The binder covers a mostly helical patch on an acyl carrier protein from Bacillaceae. One stretch of helix presents a serine and a threonine, followed by valines and a leucine set among glutamates. A nearby loop leads into another helical stretch bearing a glutamine and a tyrosine.

The target sequence is: MEKQEMLKVIQSSITSFTSLKAEKINFNSDMSGDLALDSTDRVELVLDLEEKFKISIPQDDYSWCKTIDDVITLIGKIQNSQEVSQ

The starting design, a 92-residue minibinder, is: SNLSPHEQVVQGIKELFARFKARIKERIAQKDFKAAAKFLETFIGFGKDMMEAVKDQVSQKELEEEAELLEELAEELAQLIEEGAEAAGLSQ

The predicted pose of the binder on its target:
């Protein structure tokens, strides 16, 4: 899956529960520093992404993510694991 | 901040607890117990990450106190979710 398409999904998710505008949400955006997402906002995001991508995101893996690109990379790894394990 | 690493972890866990408890109560009121459980799971993970970040800068006794605090607060949140589920008729 292309990273740009995943970015658009993440932008849609974040703007649905915050006042952020999509233009402020880019690959290199730091979730806490640049986007001011607090710890509970990050839970809202992961819940929505699990639903939208139909995946289970392990908390230990998600906790290492700092930027939007980190989240995109993690989702891609999880999706590839599901394909390979078929 | 003039707090020691240990004091920073204790303060951070307590602040995190207050925010997560509020969100858990909101999700319980919505009868969204999957989300409430995810908030609890994430609270525990963040608490453990805070402890891990300073483990080489604190005494073994301080680390045990941090772990005991985290466990006690996590159990309080777990009990809150369980009580909410019973009130909603989902504990079967």
């Amino acid at each position: 899956m292309e990273k740009q398409e995943m970015l658009k999904v993440i932008q849609s998710s974040i703007t649905s529960f915050t006042s952020l505008k999509a233009e402020k949400i880019n690959f290199n955006s730091d979730m806490s520093g640049d986007l001011a997402l607090d710890s509970t906002d990050r839970v809202e995001l992961v819940l929505d992404l699990e639903e939208k991508f139909k995946i289970s995101i392990p908390q230990d893996d998600y906790s290492w993510c700092k930027t939007i690109d980190d989240v995109i990379t993690l989702i891609g790894k999880i999706q590839n694991s599901q394909e390979v394990s078929q | 901040s003039n707090l020691s690493p240990h004091e920073q972890v204790v303060q951070g866990i307590k602040e995190l607890f207050a925010r997560f408890k509020a969100r858990i109560k909101e999700r319980i009121a919505q009868k969204d117990f999957k989300a409430a459980a995810k908030f609890l799971e994430t609270f525990i993970g963040f608490g453990k990450d805070m402890m891990e970040a300073v483990k080489d800068q604190v005494s073994q006794k301080e680390l045990e106190e941090e772990a005991e605090l985290l466990e006690e607060l996590a159990e309080e949140l777990a009990q809150l979710i369980e009580e909410g589920a019973e009130a909603a008729g989902l504990s079967q």

At the start, the binder's first helix meets the target through Phe20, Arg23 and Arg27, and its second mainly through Lys38, Phe39, Thr42 and Phe46. Each mutant is built on the best design so far, the incumbent, and compared with it. All structures and effects here are computed predictions, untested by experiment.

## Mutant 1: F20H

F20H makes the modelled interaction stronger and is carried forward. On the binder's first helix, Phe20 rests against the target's Ser39, Thr40 and Val43. Histidine gives up Val43, stays against the other two and adds a hydrogen bond to Ser39. A ring with polar nitrogens probably suits this hydroxyl-bearing corner better than a plain hydrocarbon ring.

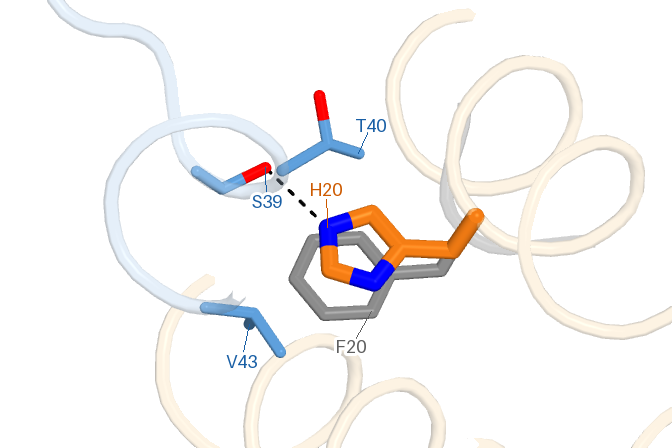
F20H, with the old side chain in gray, the new one in orange and the target's Ser39, Thr40 and Val43 in blue. Only one of the repeated predictions is pictured each time, with dashes for its possible hydrogen bonds; only those that persist from model to model count as bonds in the text.

## Mutant 2: F39M

With F39M, the modelled interaction gets much weaker, so the incumbent stays. Phe39, on the binder's second helix, lies across the target's Thr40, Val43 and Glu44. The methionine mutant cannot be placed reliably on the target. Methionine is hydrophobic too, but a flexible chain may be a poor substitute for a broad, rigid ring.

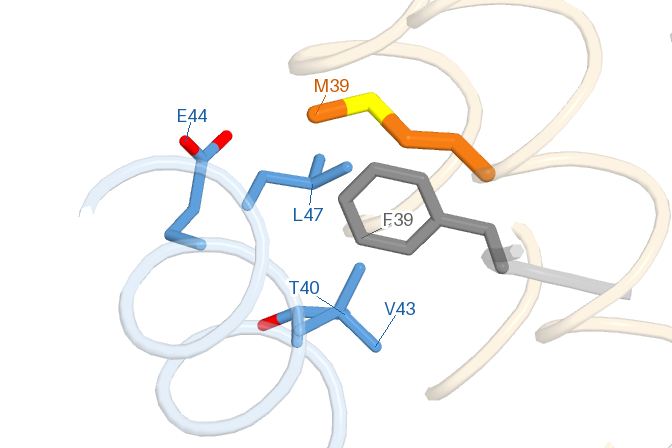
F39M beside the target's Thr40, Val43, Glu44 and Leu47.

## Mutant 3: F39V

F39V also weakens the modelled interaction greatly and is dropped. Again no trustworthy arrangement of the complex emerges. Short, branched valine presumably cannot span the target surface from Thr40 to Glu44, which suggests that greasiness alone is not enough here.

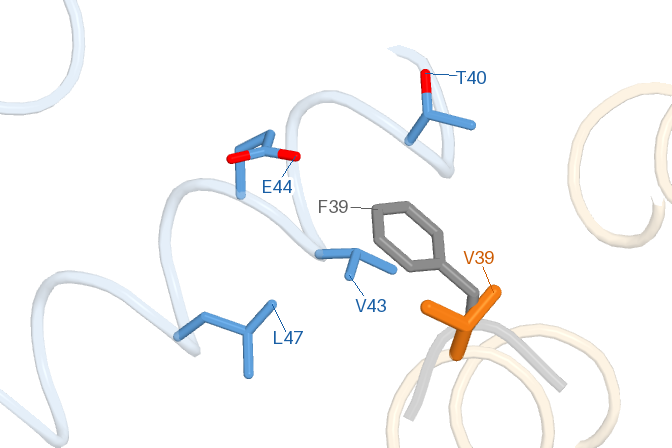
F39V beside the target's Thr40, Val43, Glu44 and Leu47.

## Mutant 4: E41V and T42F

Together, E41V and T42F give a much stronger modelled interaction and a new incumbent. Both sit on the binder's second helix. Where Thr42 reaches only the target's Val43, Phe42 also meets Val46, Gln59 and Tyr62, bridging the two helical stretches. Val41, meanwhile, only grazes the target's Gln59, which Glu41 leans on. Elsewhere, the binder's Phe39 picks up the target's Leu47, and its Lys38 leaves Val43.

Burial of the new ring is the likeliest source of the gain, though this mutant cannot separate the two mutations.

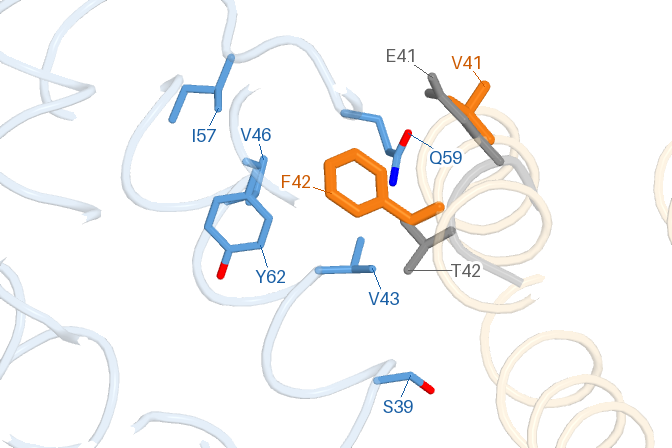
T42F and E41V with the target's Val43, Val46, Gln59 and Tyr62 among the residues drawn.

## Mutant 5: H20Y and R27K

The modelled interaction gets weaker with H20Y and R27K, and neither first-helix mutation is kept. Tyr20 retains histidine's contacts, adds a hydrogen bond to the backbone of the target's Ser39 and reaches Val43. Lys27 preserves the salt bridge that Arg27 makes to the target's Glu44, and the binder's Lys38 gains a hydrogen bond to the target backbone at Ile57. These contacts do not explain the decline, and either mutation could be responsible.

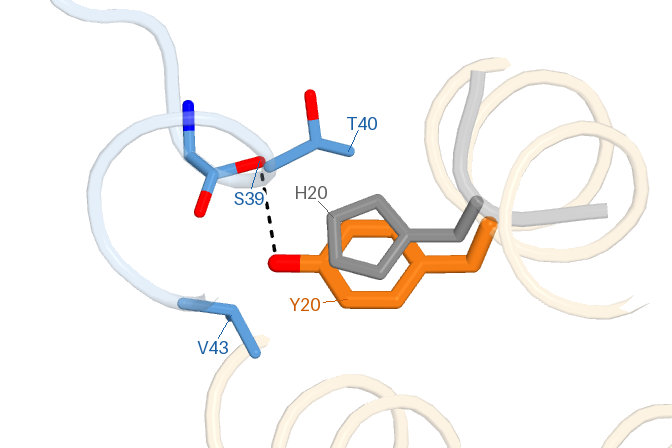
H20Y next to the target's Ser39, Thr40 and Val43.

## Mutant 6: V41E and K61E

Combining V41E with K61E strengthens the modelled interaction, so the incumbent now carries F20H, T42F and K61E. The restored Glu41 lies against the target's Gln59 and hydrogen-bonds to its backbone, which a valine side chain cannot do. The binder's Lys38 gains contact with the target's Val43 and a hydrogen bond to the Ile57 backbone, while Phe42 extends to the target's Pro58.

Position 61, on the binder's third helix, has no lasting contact with the target as either lysine or glutamate. That makes Glu41 the more obvious explanation, but an indirect effect of the charge reversal remains possible.

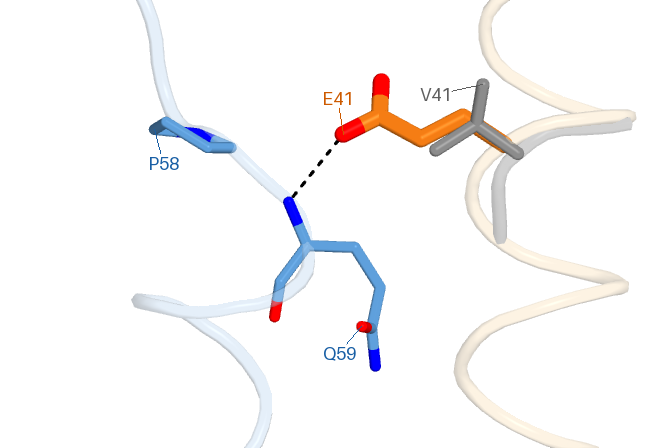
V41E alongside the target's Pro58 and Gln59.

## Mutant 7: K38N

K38N leaves the modelled interaction far weaker, and the incumbent stands. The binder's Lys38 uses its whole length: the hydrocarbon stem lies on the target's Val43 and Leu47, while the charged tip pairs with Glu50 and hydrogen-bonds to the Ile57 backbone. Asparagine keeps only Leu47, probably because it is short and neutral.

Other binder residues shift too. Arg19 trades its hydrogen bond to the target's Ser39 for a salt bridge with Asp38, Ala35 comes off Leu47, and Glu41 loses its bond to Gln59.

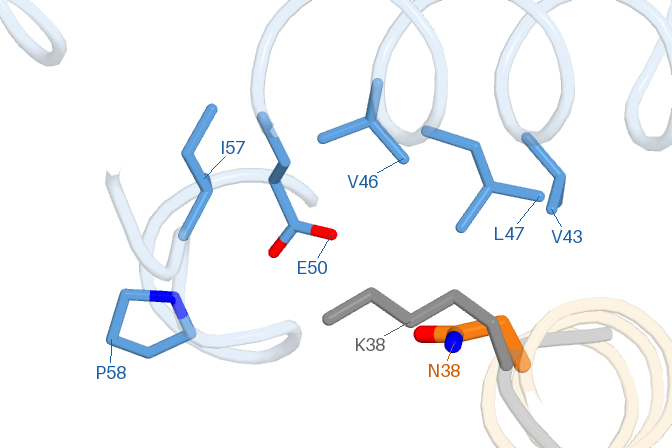
K38N among the target's Val43, Leu47, Glu50 and Ile57.

## Mutant 8: F46L

After F46L, the modelled interaction is essentially unchanged, and the incumbent keeps phenylalanine. Farther along the binder's second helix, Phe46 touches the target's Ser39 and Arg42. Leucine holds on to Ser39 alone, and the binder's Phe42 slips off the target's Pro58. Those lost contacts appear to matter little, so a ring seems optional at position 46.

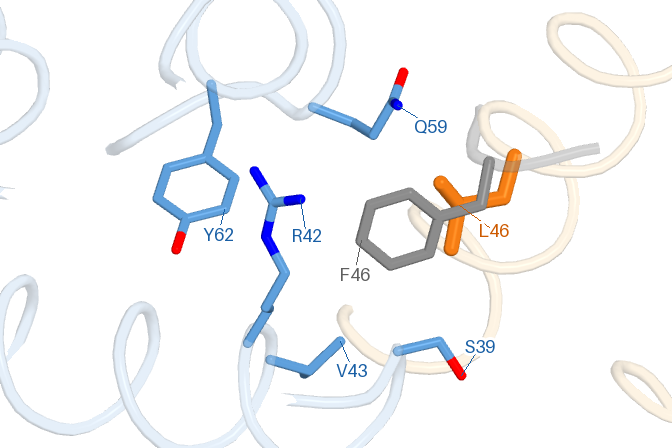
F46L with the target's Ser39, Arg42, Val43, Gln59 and Tyr62.

## Mutant 9: A35G

A35G makes no appreciable difference to the modelled interaction and is not adopted. The methyl group of Ala35, on the binder's second helix, sits against the target's Leu47, which glycine hardly reaches. This small contact seems dispensable, perhaps because the binder's Lys38 and Phe39 also cover that leucine.

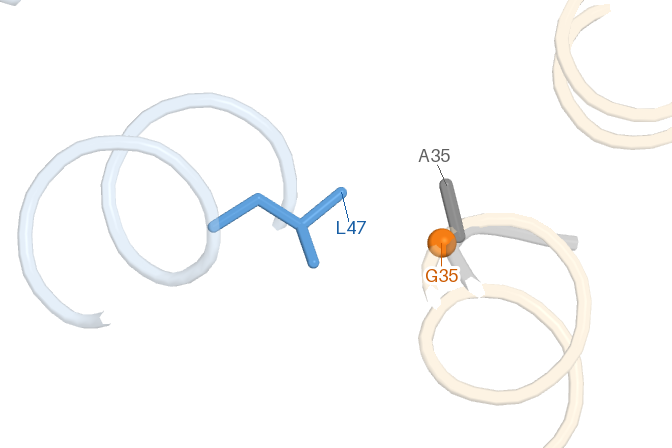
A35G opposite the target's Leu47.

## Mutant 10: K38L and F46V

A much weaker modelled interaction follows from K38L with F46V, and both are discarded. Leu38 keeps lysine's hydrophobic contacts with the target's Val43 and Leu47 but cannot bond to Glu50 or the Ile57 backbone. Val46 loses the target's Arg42 and only brushes Ser39. The binder's Phe42 also leaves the target's Val46, Glu41 loses its hydrogen bond, and Arg19 again switches partners.

Removing lysine's charged tip is a plausible cause, although the smaller side chain at position 46 may share the blame.

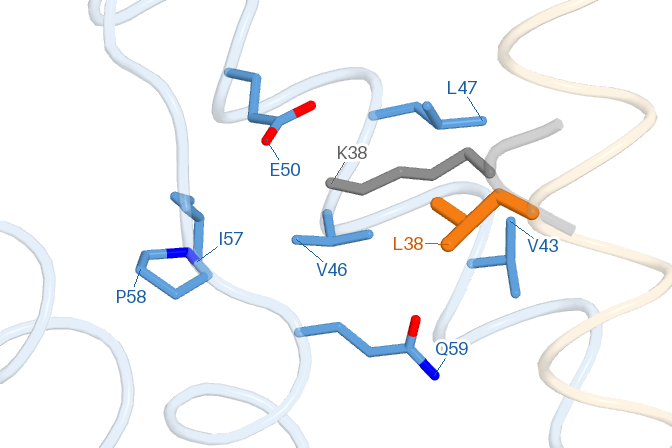
K38L near the target's Val43, Leu47, Glu50 and Ile57.

## Mutant 11: K38H

K38H weakens the modelled interaction, so lysine stays. His38 touches the target's Leu47 and Glu50 and hydrogen-bonds to the latter, but the salt bridge, the Ile57 bond and the Val43 contact are gone. The binder's Glu41 also loses its bond to Gln59, and Phe42 its contact with Pro58. Keeping a polar link to Glu50 may be why histidine costs less than asparagine.

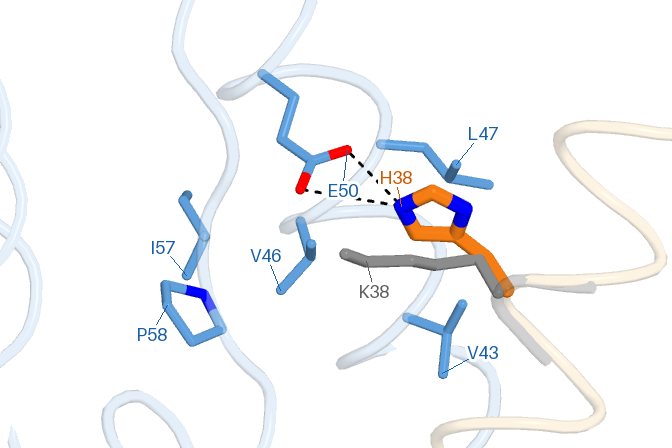
K38H facing the target's Val43, Leu47, Glu50 and Ile57.

## Mutant 12: F42Q and D49S

With F42Q and D49S, the modelled interaction becomes much weaker, and the incumbent holds. Gln42 still meets the target's Val43, Gln59 and Tyr62, but misses Val46 and Pro58. On the same binder helix, Ser49 settles against the target's Ser63, whereas Asp49 only skims Gln59 and Ser63. The binder's Glu41 loses its hydrogen bond.

A polar amide is probably a poor match for the largely hydrophobic surface under Phe42, though its effect cannot be separated from that of D49S.

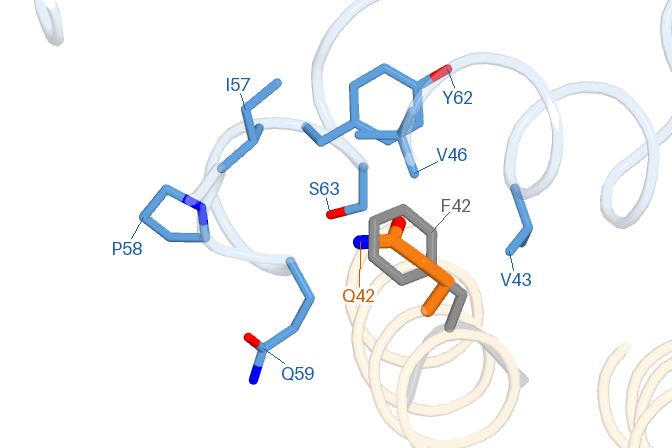
F42Q amid the target's Val43, Val46, Pro58, Gln59 and Tyr62.

## Mutant 13: F39A and D49N

F39A plus D49N sharply weakens the modelled interaction, and neither is retained. The binder's Phe39 covers the target's Thr40, Val43, Glu44 and Leu47, while alanine scarcely reaches Val43. Asn49 finds a new contact with the target's Trp64, but the binder's Arg19 and Glu41 lose their hydrogen bonds and Ala35 parts from Leu47. D49N may contribute, yet the result fits the earlier single mutants that remove the ring at position 39.

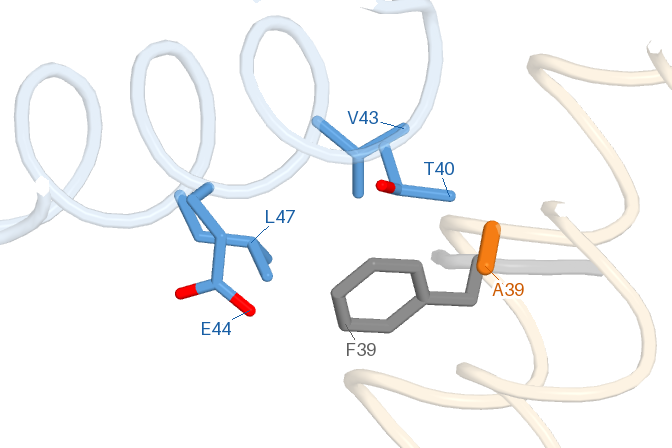
F39A with the target's Thr40, Val43, Glu44 and Leu47.

## Mutant 14: H20Y and K38R

The modelled interaction is far weaker when H20Y is paired with K38R, leaving the incumbent in place. Tyr20 again adds the target's Val43 and a bond to the Ser39 backbone. Arg38 keeps lysine's links to the target's Leu47, Glu50 and Ile57, losing only Val43.

Elsewhere on the binder, Arg23 gains a salt bridge to the target's Asp41 and Phe46 reaches Ser63, while Arg19 and Glu41 lose their hydrogen bonds and Ala35 leaves Leu47. This mix of gains and losses does not readily explain so large a drop, nor show which mutation causes it.

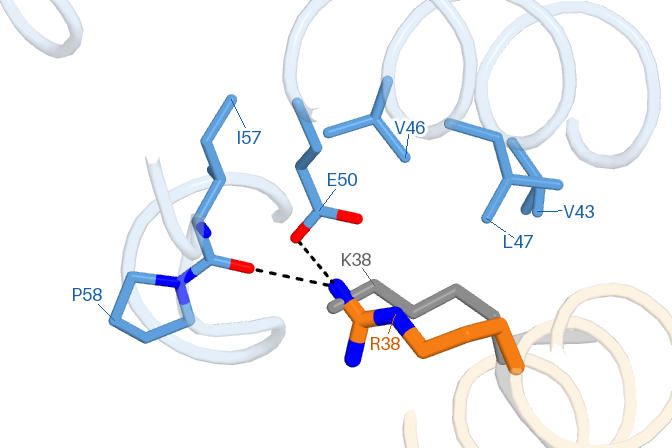
K38R beside the target's Val43, Leu47, Glu50 and Ile57.

## Mutant 15: A35M and F42I

A35M and F42I together make the modelled interaction much weaker and are set aside. In the incumbent, Ala35 touches the target's Leu47, and Phe42 nestles among Val43, Val46, Pro58, Gln59 and Tyr62. The mutant has no dependable placement, so its contacts are unknown. Methionine might crowd a tight spot, isoleucine might fail to fill the ring's place, or both.

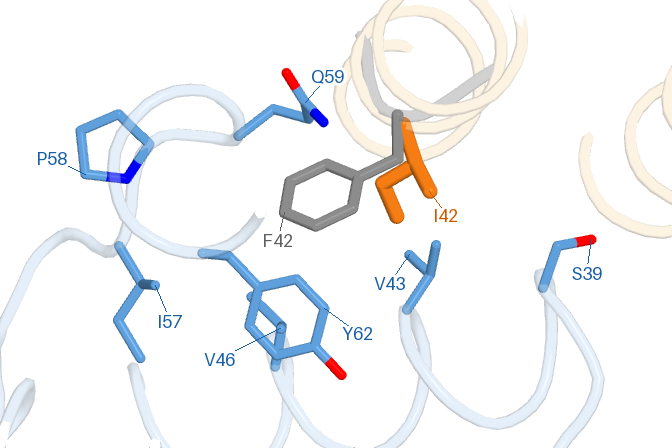
F42I, laid onto the earlier design's pose, with the target's Val43, Val46, Pro58, Gln59 and Tyr62.

## Mutant 16: R23W

R23W produces a far weaker modelled interaction, so arginine remains. In the incumbent, this first-helix residue rests on the target's Thr40, without the salt bridges to Asp41 and Glu44 seen in the starting design. Tryptophan touches Thr40 as well, and the binder's Phe42 loses Pro58, as it does harmlessly with F46L. The contacts therefore leave the drop unexplained. Losing a positive charge near acidic target residues is one possibility, and the bulk of tryptophan is another.

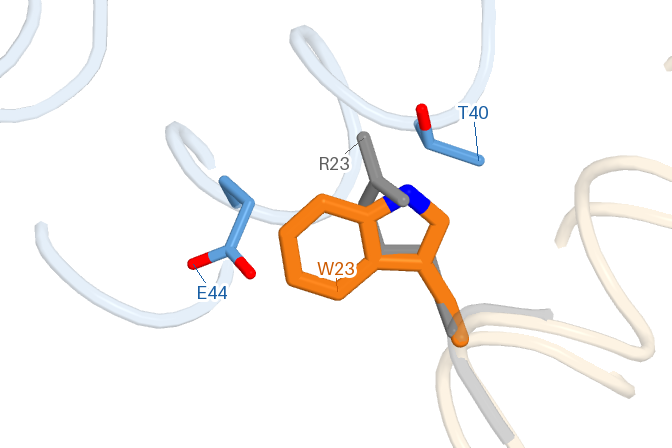
R23W near the target's Thr40 and Glu44.

## The final design

The best design overall is mutant 6, which differs from the start by F20H, T42F and K61E. Its modelled interaction is much stronger than the starting design's, and its interface is predicted with confidence.

Its sequence is: SNLSPHEQVVQGIKELFARHKARIKERIAQKDFKAAAKFLEFFIGFGKDMMEAVKDQVSQEELEEEAELLEELAEELAQLIEEGAEAAGLSQ

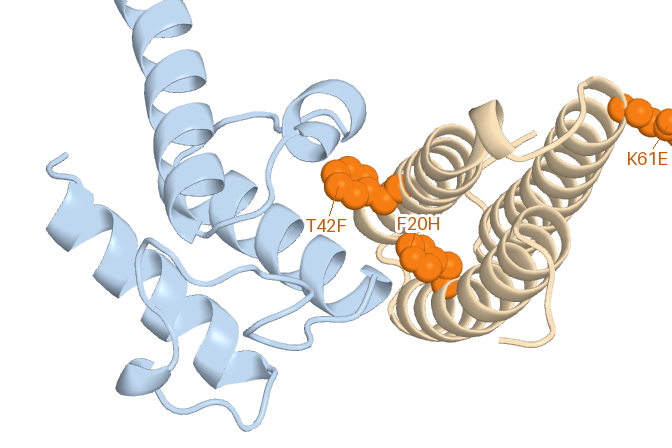
The whole final complex, with the target in pale blue, the binder in pale orange and the side chains that differ from the start as orange spheres.

## What this target wants

The predictions favor aromatic rings at binder positions 39 and 42, both in contact with the target's Val43. Phe39 has the most direct support, since methionine and valine each do far worse on their own. Phe42 bridges toward the target's Gln59 and Tyr62, and designs with threonine, glutamine or isoleucine there fare much worse, though always with another difference present.

Around that core, the models prefer well-matched polar groups. Binder position 38 does best with lysine, long enough to cross the target's Val43 and Leu47 and charged to meet Glu50. His20 offers a compact polar ring to the target's Ser39, and Glu41 probably helps by bonding to the Gln59 backbone. The favored design also keeps Arg23 against the target's Thr40 and Arg27 paired with its Glu44.

There is room for leucine at binder position 46 or glycine at 35, with no predicted gain. The predictions argue against removing either central ring, replacing Lys38 with a shorter, uncharged side chain, putting tryptophan at 23, or combining Tyr20 with Lys27 or Arg38.